# Replacing residues in a minibinder against GTPase EngC

The target is GTPase EngC from Catenulispora, possibly just one domain of it.

Target sequence: MGSQRLRALGWTEGHEKAFAVLQEAAGADLIPALVTEAGDGGCTAESATGALRATYGPNLLLSMAADPLRRPLTEDWIAVRRWPDGRATAEAILSRRVTLMRQEPSR

Starting binder: SFKSAKEALEVLKLIVKYLKSKGREKLLKKLGKELSESPYAHIFERIGVGDLEKPLDKAFKKLGVSKKKRKEILREFRKIYRLARQ

In silico complex, binder last:
Amino acid sequence: MGSQRLRALGWTEGHEKAFAVLQEAAGADLIPALVTEAGDGGCTAESATGALRATYGPNLLLSMAADPLRRPLTEDWIAVRRWPDGRATAEAILSRRVTLMRQEPSR
Amino acid sequence: SFKSAKEALEVLKLIVKYLKSKGREKLLKKLGKELSESPYAHIFERIGVGDLEKPLDKAFKKLGVSKKKRKEILREFRKIYRLARQ
């Protein structure tokens, strides 16, 4: 049920492989989400269980500090950590290959 | 305390620039991991300089940065952060 919703949002095997690597390295359970609106301090995204809001976690903030191209954009897939107090943080962007695949040459 | 994630990002940019200028850029990945494992990771934009200093010091210590150098880095961090808030 959840994976069918993700596939309807555009989740691919490439995303799945990238997410598995992140999940394996993480010290916490992550969920994938598709960014619908990105801002300076966080974003809104769609997950398998519905819309969520996430602030940028420290690892993602540090990545953005090192390279401004690593900031989340609309239609990026991100890994989200949920916290016991109900907050959510965006921890990573899955891969840049998703952005390249949105450039269809035949168009 | 930081007023927003944008302010926290600007402070982190200064830390990154500092580490690059000292040829220690490879420490950034380990720093990111240590900050994400801190108890403040979910409210990073709401913590103050004092609350950030402990996880930063711990991360630098694990990365082999001497106590003298850690104090120097944190002193520079406080100066930069103070100026950015004004």

Every structure and binding effect here is a computed prediction, not a measurement.

## Trial 1: Alanine in place of Ser38, tyrosine in place of His42

In a binder loop, Ser38 makes no lasting contact, while His42 rests on the target's Trp83 and hydrogen-bonds to its Asp85. Is this variant predicted to enhance binding?

Result: No, predicted binding falls sharply.

No reliable pose emerges; perhaps tyrosine cannot reproduce histidine's bond. The starting design remains the parent, the best so far, on which each trial builds.

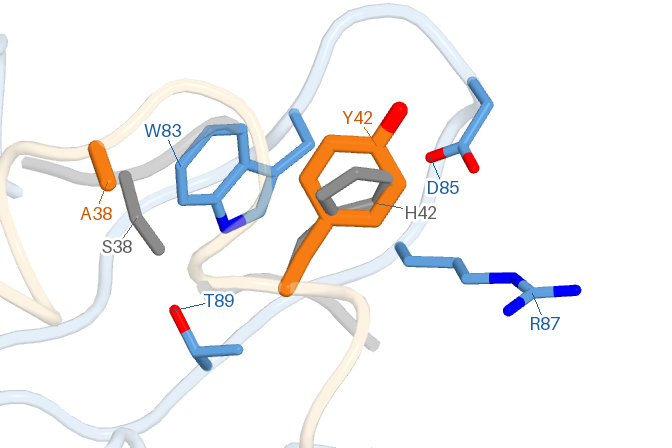
Tyr42 and Ala38 near the target's Trp83 and Asp85, with old side chains gray, new ones orange and target residues blue. Dashes in these pictures mark polar contacts in a single prediction; a bond that most other predictions lack is treated as absent in the text.

## Trial 2: Phenylalanine in place of Leu31, glutamine in place of Ala41

Leu31, in helix 2, touches the target's Leu62, and loop residue Ala41 meets its Pro58 and Trp83. Does the pair raise, lower or preserve predicted binding?

Result: It lowers it greatly.

The binder's placement becomes uncertain. Either larger side chain could crowd these nonpolar contacts.

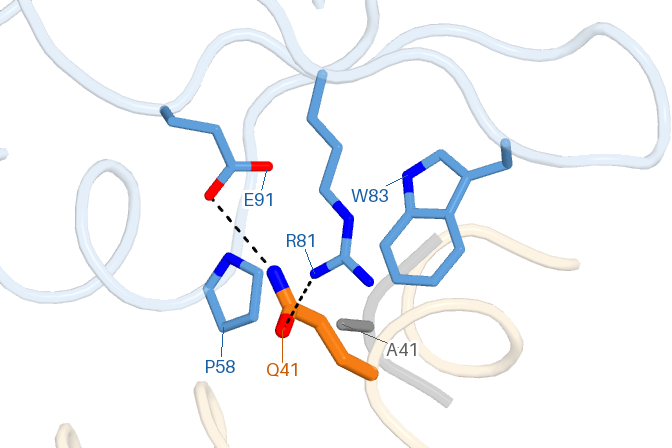
Gln41 with the target's Pro58 and Trp83.

## Trial 3: Arginine in place of His42, lysine in place of Leu83

His42 contacts the target's Trp83 and Asp85; the binder's Leu83, in helix 4, has no steady partner. What should happen to binding strength?

Result: Probably nothing, by the prediction, so the parent stays.

Arg42 keeps the Trp83 contact and forms a salt bridge with Asp85. The target's Arg87 gains a salt bridge to the binder's Glu45 but loses its Ile43 contact, so the changes may cancel.

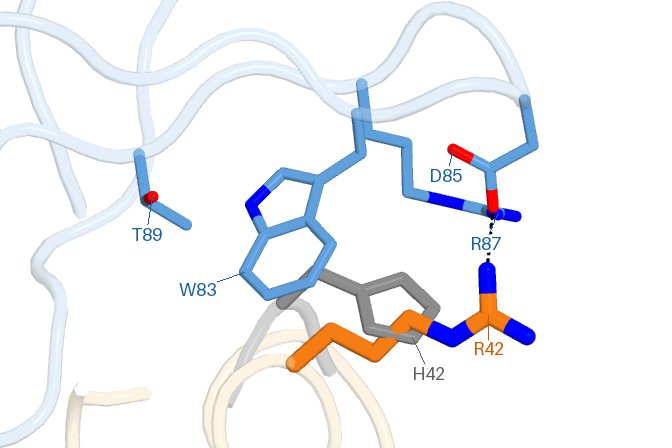
Arg42 with the target's Trp83 and Asp85.

## Trial 4: Valine in place of Ala5, methionine in place of Leu9

Loop residue Ala5 touches the target's Gly41. Leu9, in helix 1, lies against the target's helical Leu61, Met64 and Ala65. Would the complex be more or less stable?

Result: Less stable, as modelled.

No convincing pose appears. Valine may be too bulky, or methionine too flexible.

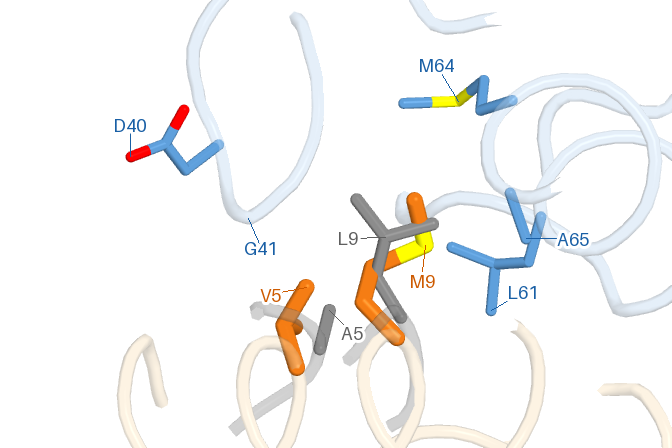
Val5 and Met9 with the target's Gly41, Leu61, Met64 and Ala65.

## Trial 5: Asparagine in place of Leu35, tryptophan in place of Phe44

Leu35 in helix 2 and loop residue Phe44 both cover the target's Pro58, and Phe44 also reaches its Leu61. Does this variant enhance predicted binding?

Result: No, it reduces it severely.

The complex is left unresolved. A polar amide or a larger ring could each disturb this hydrophobic cluster.

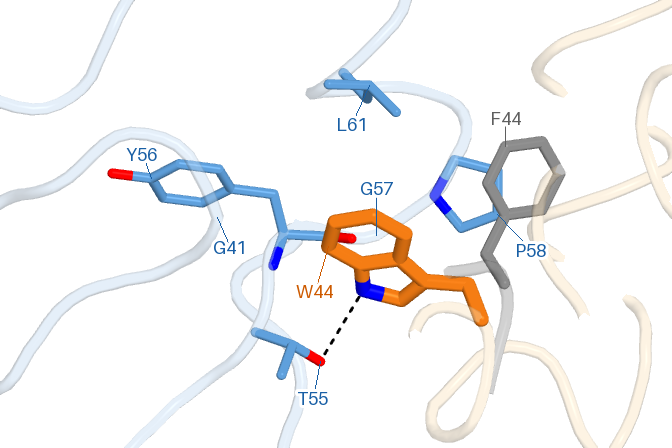
Trp44 with the target's Pro58 and Leu61.

## Trial 6: Glutamate in place of Lys20 and Lys33, proline in place of Ala41

Lys20 (helix 1) and Lys33 (helix 2) graze the target's Ala66 and Asn59, respectively; Ala41 meets its Pro58 and Trp83. Is predicted binding raised, lowered or preserved?

Result: Lowered, by a wide margin.

There is no dependable pose. Position 41 may need to stay small, though the charge reversals could also matter.

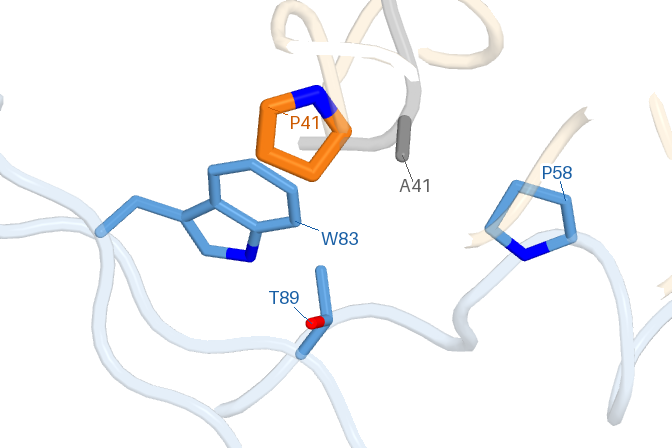
Pro41 with the target's Pro58 and Trp83.

## Trial 7: Threonine in place of Leu12, tyrosine in place of Leu35

Leu12, in helix 1, sits against the target's Leu61 and Leu62, and Leu35 against its Pro58. What would you expect for binding strength?

Result: It is predicted to weaken considerably.

The binder finds no clear position. Threonine offers less hydrophobic surface, and tyrosine may not fit.

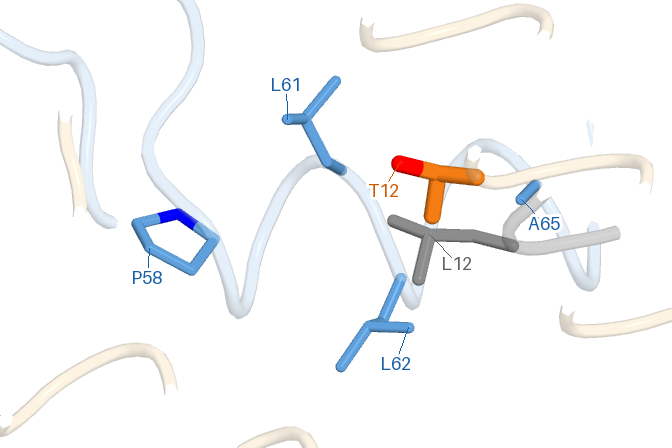
Thr12 with the target's Leu61 and Leu62.

## Trial 8: Asparagine in place of Ser36, proline in place of His42, glutamate in place of Lys58

Ser36, in helix 2, hydrogen-bonds to the backbone of the target's Asn59, and His42 contacts its Trp83 and Asp85. The binder's Lys58, in helix 3, has no steady partner. Would the complex gain or lose stability?

Result: It is predicted to be far more stable, and becomes the parent.

Asn36 keeps the bond to Asn59, packs against it and adds hydrogen bonds with the target's Arg81 and Glu91. Pro42 lies against the target's Trp83 and Arg87, its backbone bonding to Thr55. The binder's Phe44 loses the target's Leu61. A richer polar network and a stiffer loop plausibly help, but no replacement can be credited alone.

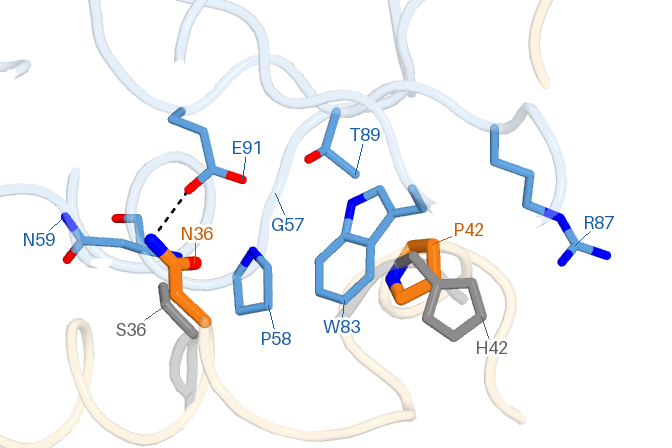
Asn36 and Pro42 with the target's Asn59, Trp83, Arg87 and Glu91.

## Trial 9: Valine in place of Leu9, phenylalanine in place of Leu28

Leu9 contacts the target's Leu61, Met64 and Ala65; Leu28, in helix 2, contacts its Leu62. Is binding predicted to improve?

Result: No, it is predicted to drop steeply.

Phe28 reaches the target's Leu62 and Ala66, but Val9 loses Leu61, although the binder's Phe44 regains it. Valine may be too short.

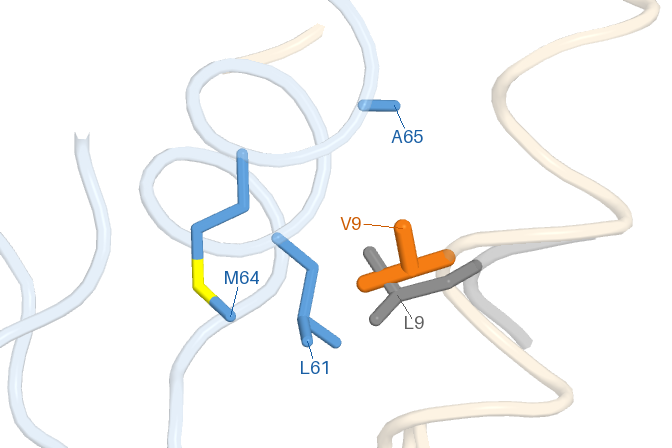
Val9 with the target's Leu61, Met64 and Ala65.

## Trial 10: Leucine in place of Gly32, aspartate in place of Pro42

Gly32, in helix 2, brushes the target's Asn59 and Leu62, while Pro42 engages its Thr55, Trp83 and Arg87. Does predicted binding rise, fall or hold?

Result: It falls a long way.

No trustworthy pose remains. Leucine may lack room, and aspartate gives up proline's rigid, nonpolar ring.

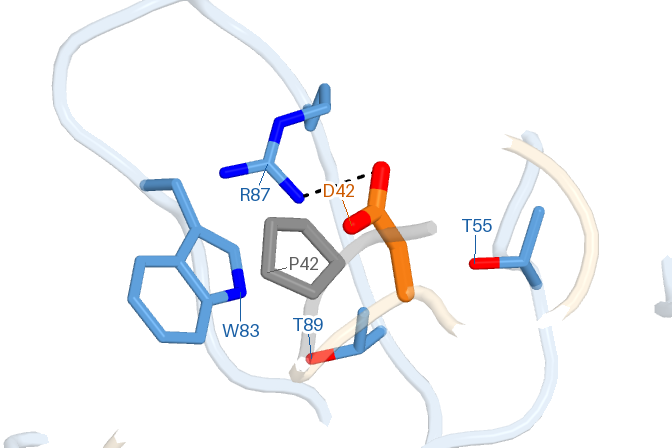
Asp42 with the target's Thr55, Trp83 and Arg87.

## Trial 11: Isoleucine in place of Phe2 and Leu35, lysine in place of Glu45

In the parent, loop residue Phe2 spans the target's Gly41 to Cys43 and Arg53 to Thr55. Leu35 touches the target's Pro58, and loop residue Glu45 its Gly41 and Thr55. How should binding strength respond?

Result: The prediction is much weaker binding.

The docking becomes uncertain. Isoleucine may cover this strand surface less well than a flat ring, though all three replacements are suspects.

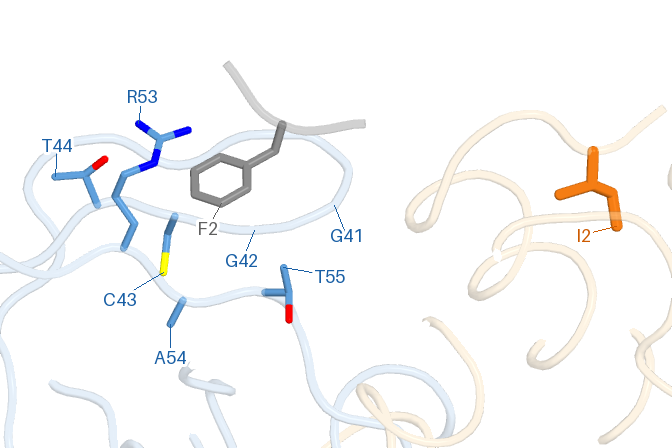
Ile2, overlaid on the parent's pose, with the target's Gly41, Cys43, Arg53 and Thr55.

## Trial 12: Leucine in place of Phe2, arginine in place of Leu12

Phe2 lies across the target's strands, and Leu12 against its Leu61 and Leu62. Would the complex be more or less stable?

Result: Much less stable in the prediction.

No pose is well supported. The aromatic ring is gone, and a charge among leucines is probably costly.

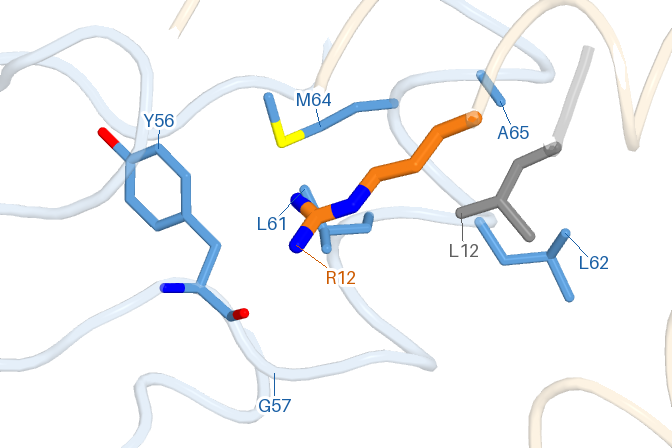
Arg12, overlaid on the parent's pose, with the target's Leu61 and Leu62.

## Trial 13: Methionine in place of Phe2, leucine in place of Lys20

Phe2 covers the patch around the target's Gly41, while Lys20 only skims its Ala66. Does the variant enhance predicted binding?

Result: No, it reduces it.

Neither new residue holds a contact, and the binder's Asn36 loses its bond to the target's Glu91. This again suggests that position 2 needs its ring.

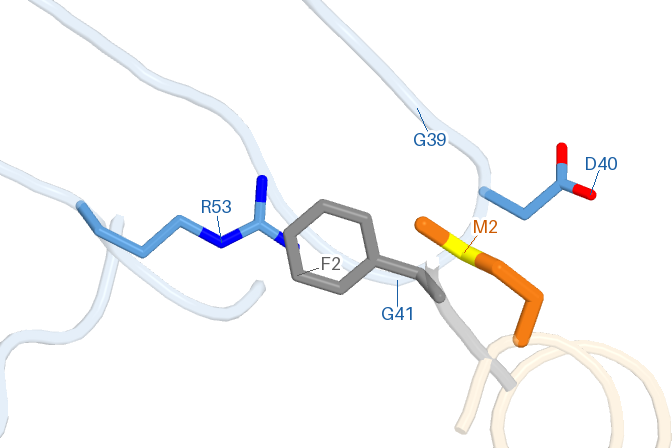
Met2 with the target's Gly41 and Arg53, the parent overlaid on the variant's pose.

## Trial 14: Alanine in place of Leu9, proline in place of Lys33

Leu9 rests on the target's Leu61, Met64 and Ala65, and Lys33 grazes its Asn59. Is computed binding raised, lowered or preserved?

Result: Lowered substantially.

The binder cannot be placed reliably. Alanine probably leaves a gap, and proline may disrupt helix 2.

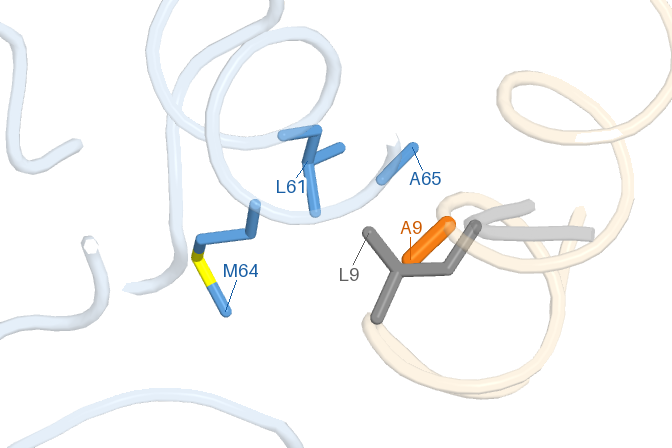
Ala9 with the target's Leu61, Met64 and Ala65.

## Trial 15: Valine in place of Leu28 and Leu31, tryptophan in place of Ile43

Both leucines contact the target's Leu62; loop residue Ile43 contacts its Arg87. What might this do to binding strength?

Result: Weaken it greatly, the prediction says.

Val31 still meets Leu62, but Val28 scarcely does. Trp43 stays on Arg87, which gains a salt bridge to the binder's Glu45, and the binder's Phe44 regains the target's Leu61. Thinner packing and valine's poor helix propensity may outweigh these gains.

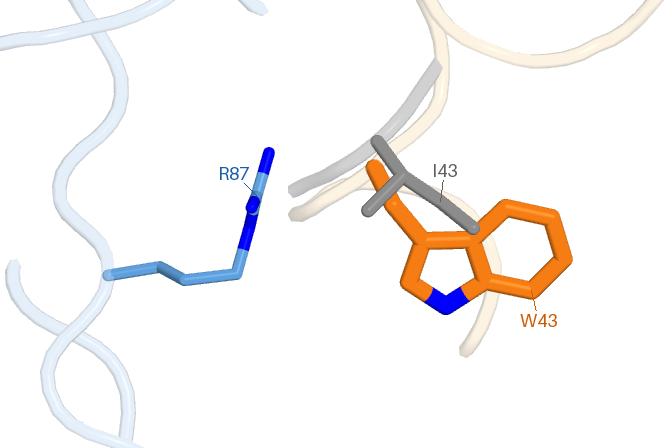
Trp43 with the target's Arg87.

## Trial 16: Phenylalanine in place of Lys13 and Leu35

Lys13, in helix 1, leans on the target's Ala65, and Leu35 on its Pro58. Would the complex gain or lose stability?

Result: It is predicted to lose a great deal.

No credible pose results. Every variant replacing Leu35 has fared badly, suggesting a shape preference, though none changes it alone.

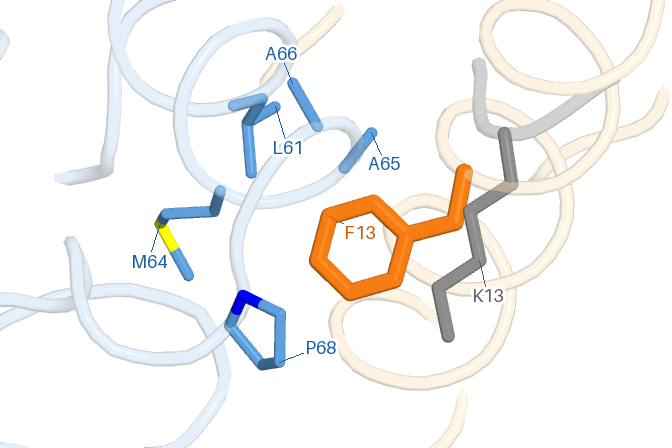
Phe13, overlaid on the parent's pose, with the target's Ala65 and Ala66.

## Trial 17: Glutamate in place of Ser38, alanine in place of Glu45

Ser38 now brushes the target's Trp83, and Glu45 lies against its Gly41 and Thr55. Is stronger binding predicted?

Result: No, it is predicted to be far weaker.

The arrangement becomes unclear. Alanine may forfeit useful packing, or glutamate may crowd the loop.

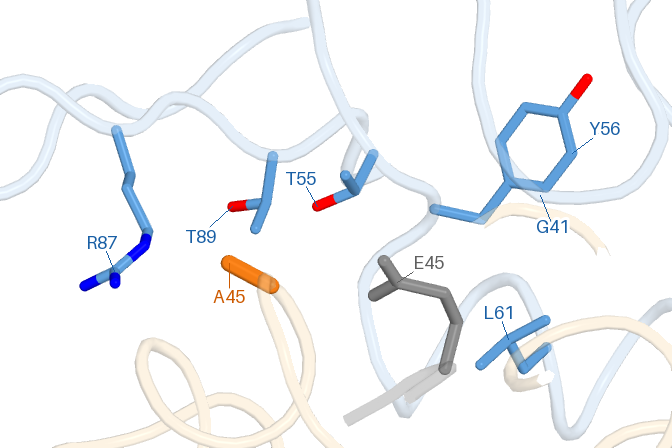
Ala45, overlaid on the parent's pose, with the target's Gly41 and Thr55.

## Trial 18: Isoleucine in place of Leu9, valine in place of Leu52

Leu9 touches the target's Leu61, Met64 and Ala65; Leu52, in helix 3, makes no lasting target contact. Does predicted binding rise, fall or hold?

Result: It rises, and this variant becomes the parent.

Ile9 contacts Leu61 and Ala65. The binder's Val16 gains the target's Leu62 and Phe44 regains Leu61, while Ile43 leaves Arg87 and Asn36 swaps its Glu91 bond for packing. Isoleucine may fit better while keeping leucine's bulk, but Val52 could contribute.

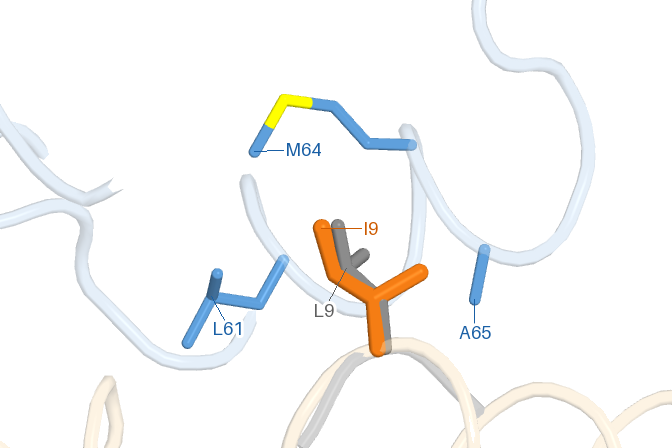
Ile9 with the target's Leu61, Met64 and Ala65.

## Trial 19: Lysine in place of Arg24 and Glu37

Loop residue Arg24 has no steady target partner. Glu37, in helix 2, forms a salt bridge with the target's Arg81. What would you expect for binding strength?

Result: It is predicted to strengthen, and both replacements are kept.

Lys37 only grazes the target's Arg81 and Trp83, and Lys24 makes no stable contact. The binder's Glu45 picks up the target's Gly41, while Val16 and Leu31 lose its Leu62. These contacts do not explain the gain.

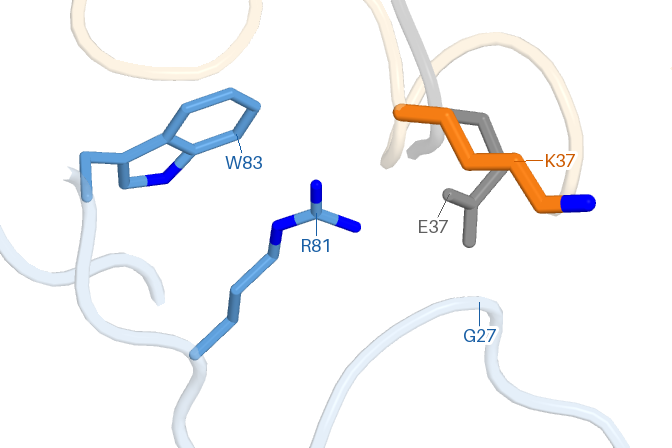
Lys37 with the target's Arg81 and Trp83.

## What this target wants from a binder

The best design combines trials 8, 18 and 19. It is predicted to bind far better than the start, with a confidently modelled interface.

Final binder: SFKSAKEAIEVLKLIVKYLKSKGKEKLLKKLGKELNKSPYAPIFERIGVGDVEKPLDEAFKKLGVSKKKRKEILREFRKIYRLARQ

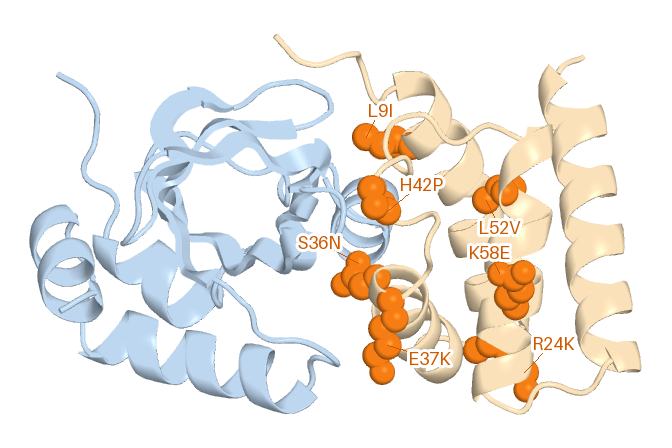
The final complex, with the target pale blue, the binder pale orange and the replaced side chains as orange spheres.

The predictions favor medium-sized hydrophobic residues against the target's helical stretch from Pro58 to Ala66: the binder's Ile9, Leu12 and Leu35, supported by Phe44, Lys13 and Val16. On the target's strands, they favor the binder's aromatic Phe2, with Glu45 packing nearby. They also favor Asn36 bonding to the target's Asn59 backbone, and compact Ala41 and Pro42 against its Trp83. Salt bridges to the target's Asp85 or Arg81 appear unnecessary.

Because replacements came in groups, the cautions are inferences. The predictions argue against removing the ring at binder position 2, shortening positions 9 or 28, making position 12 polar, replacing Leu35 or Glu45, and enlarging Gly32 or Ala41.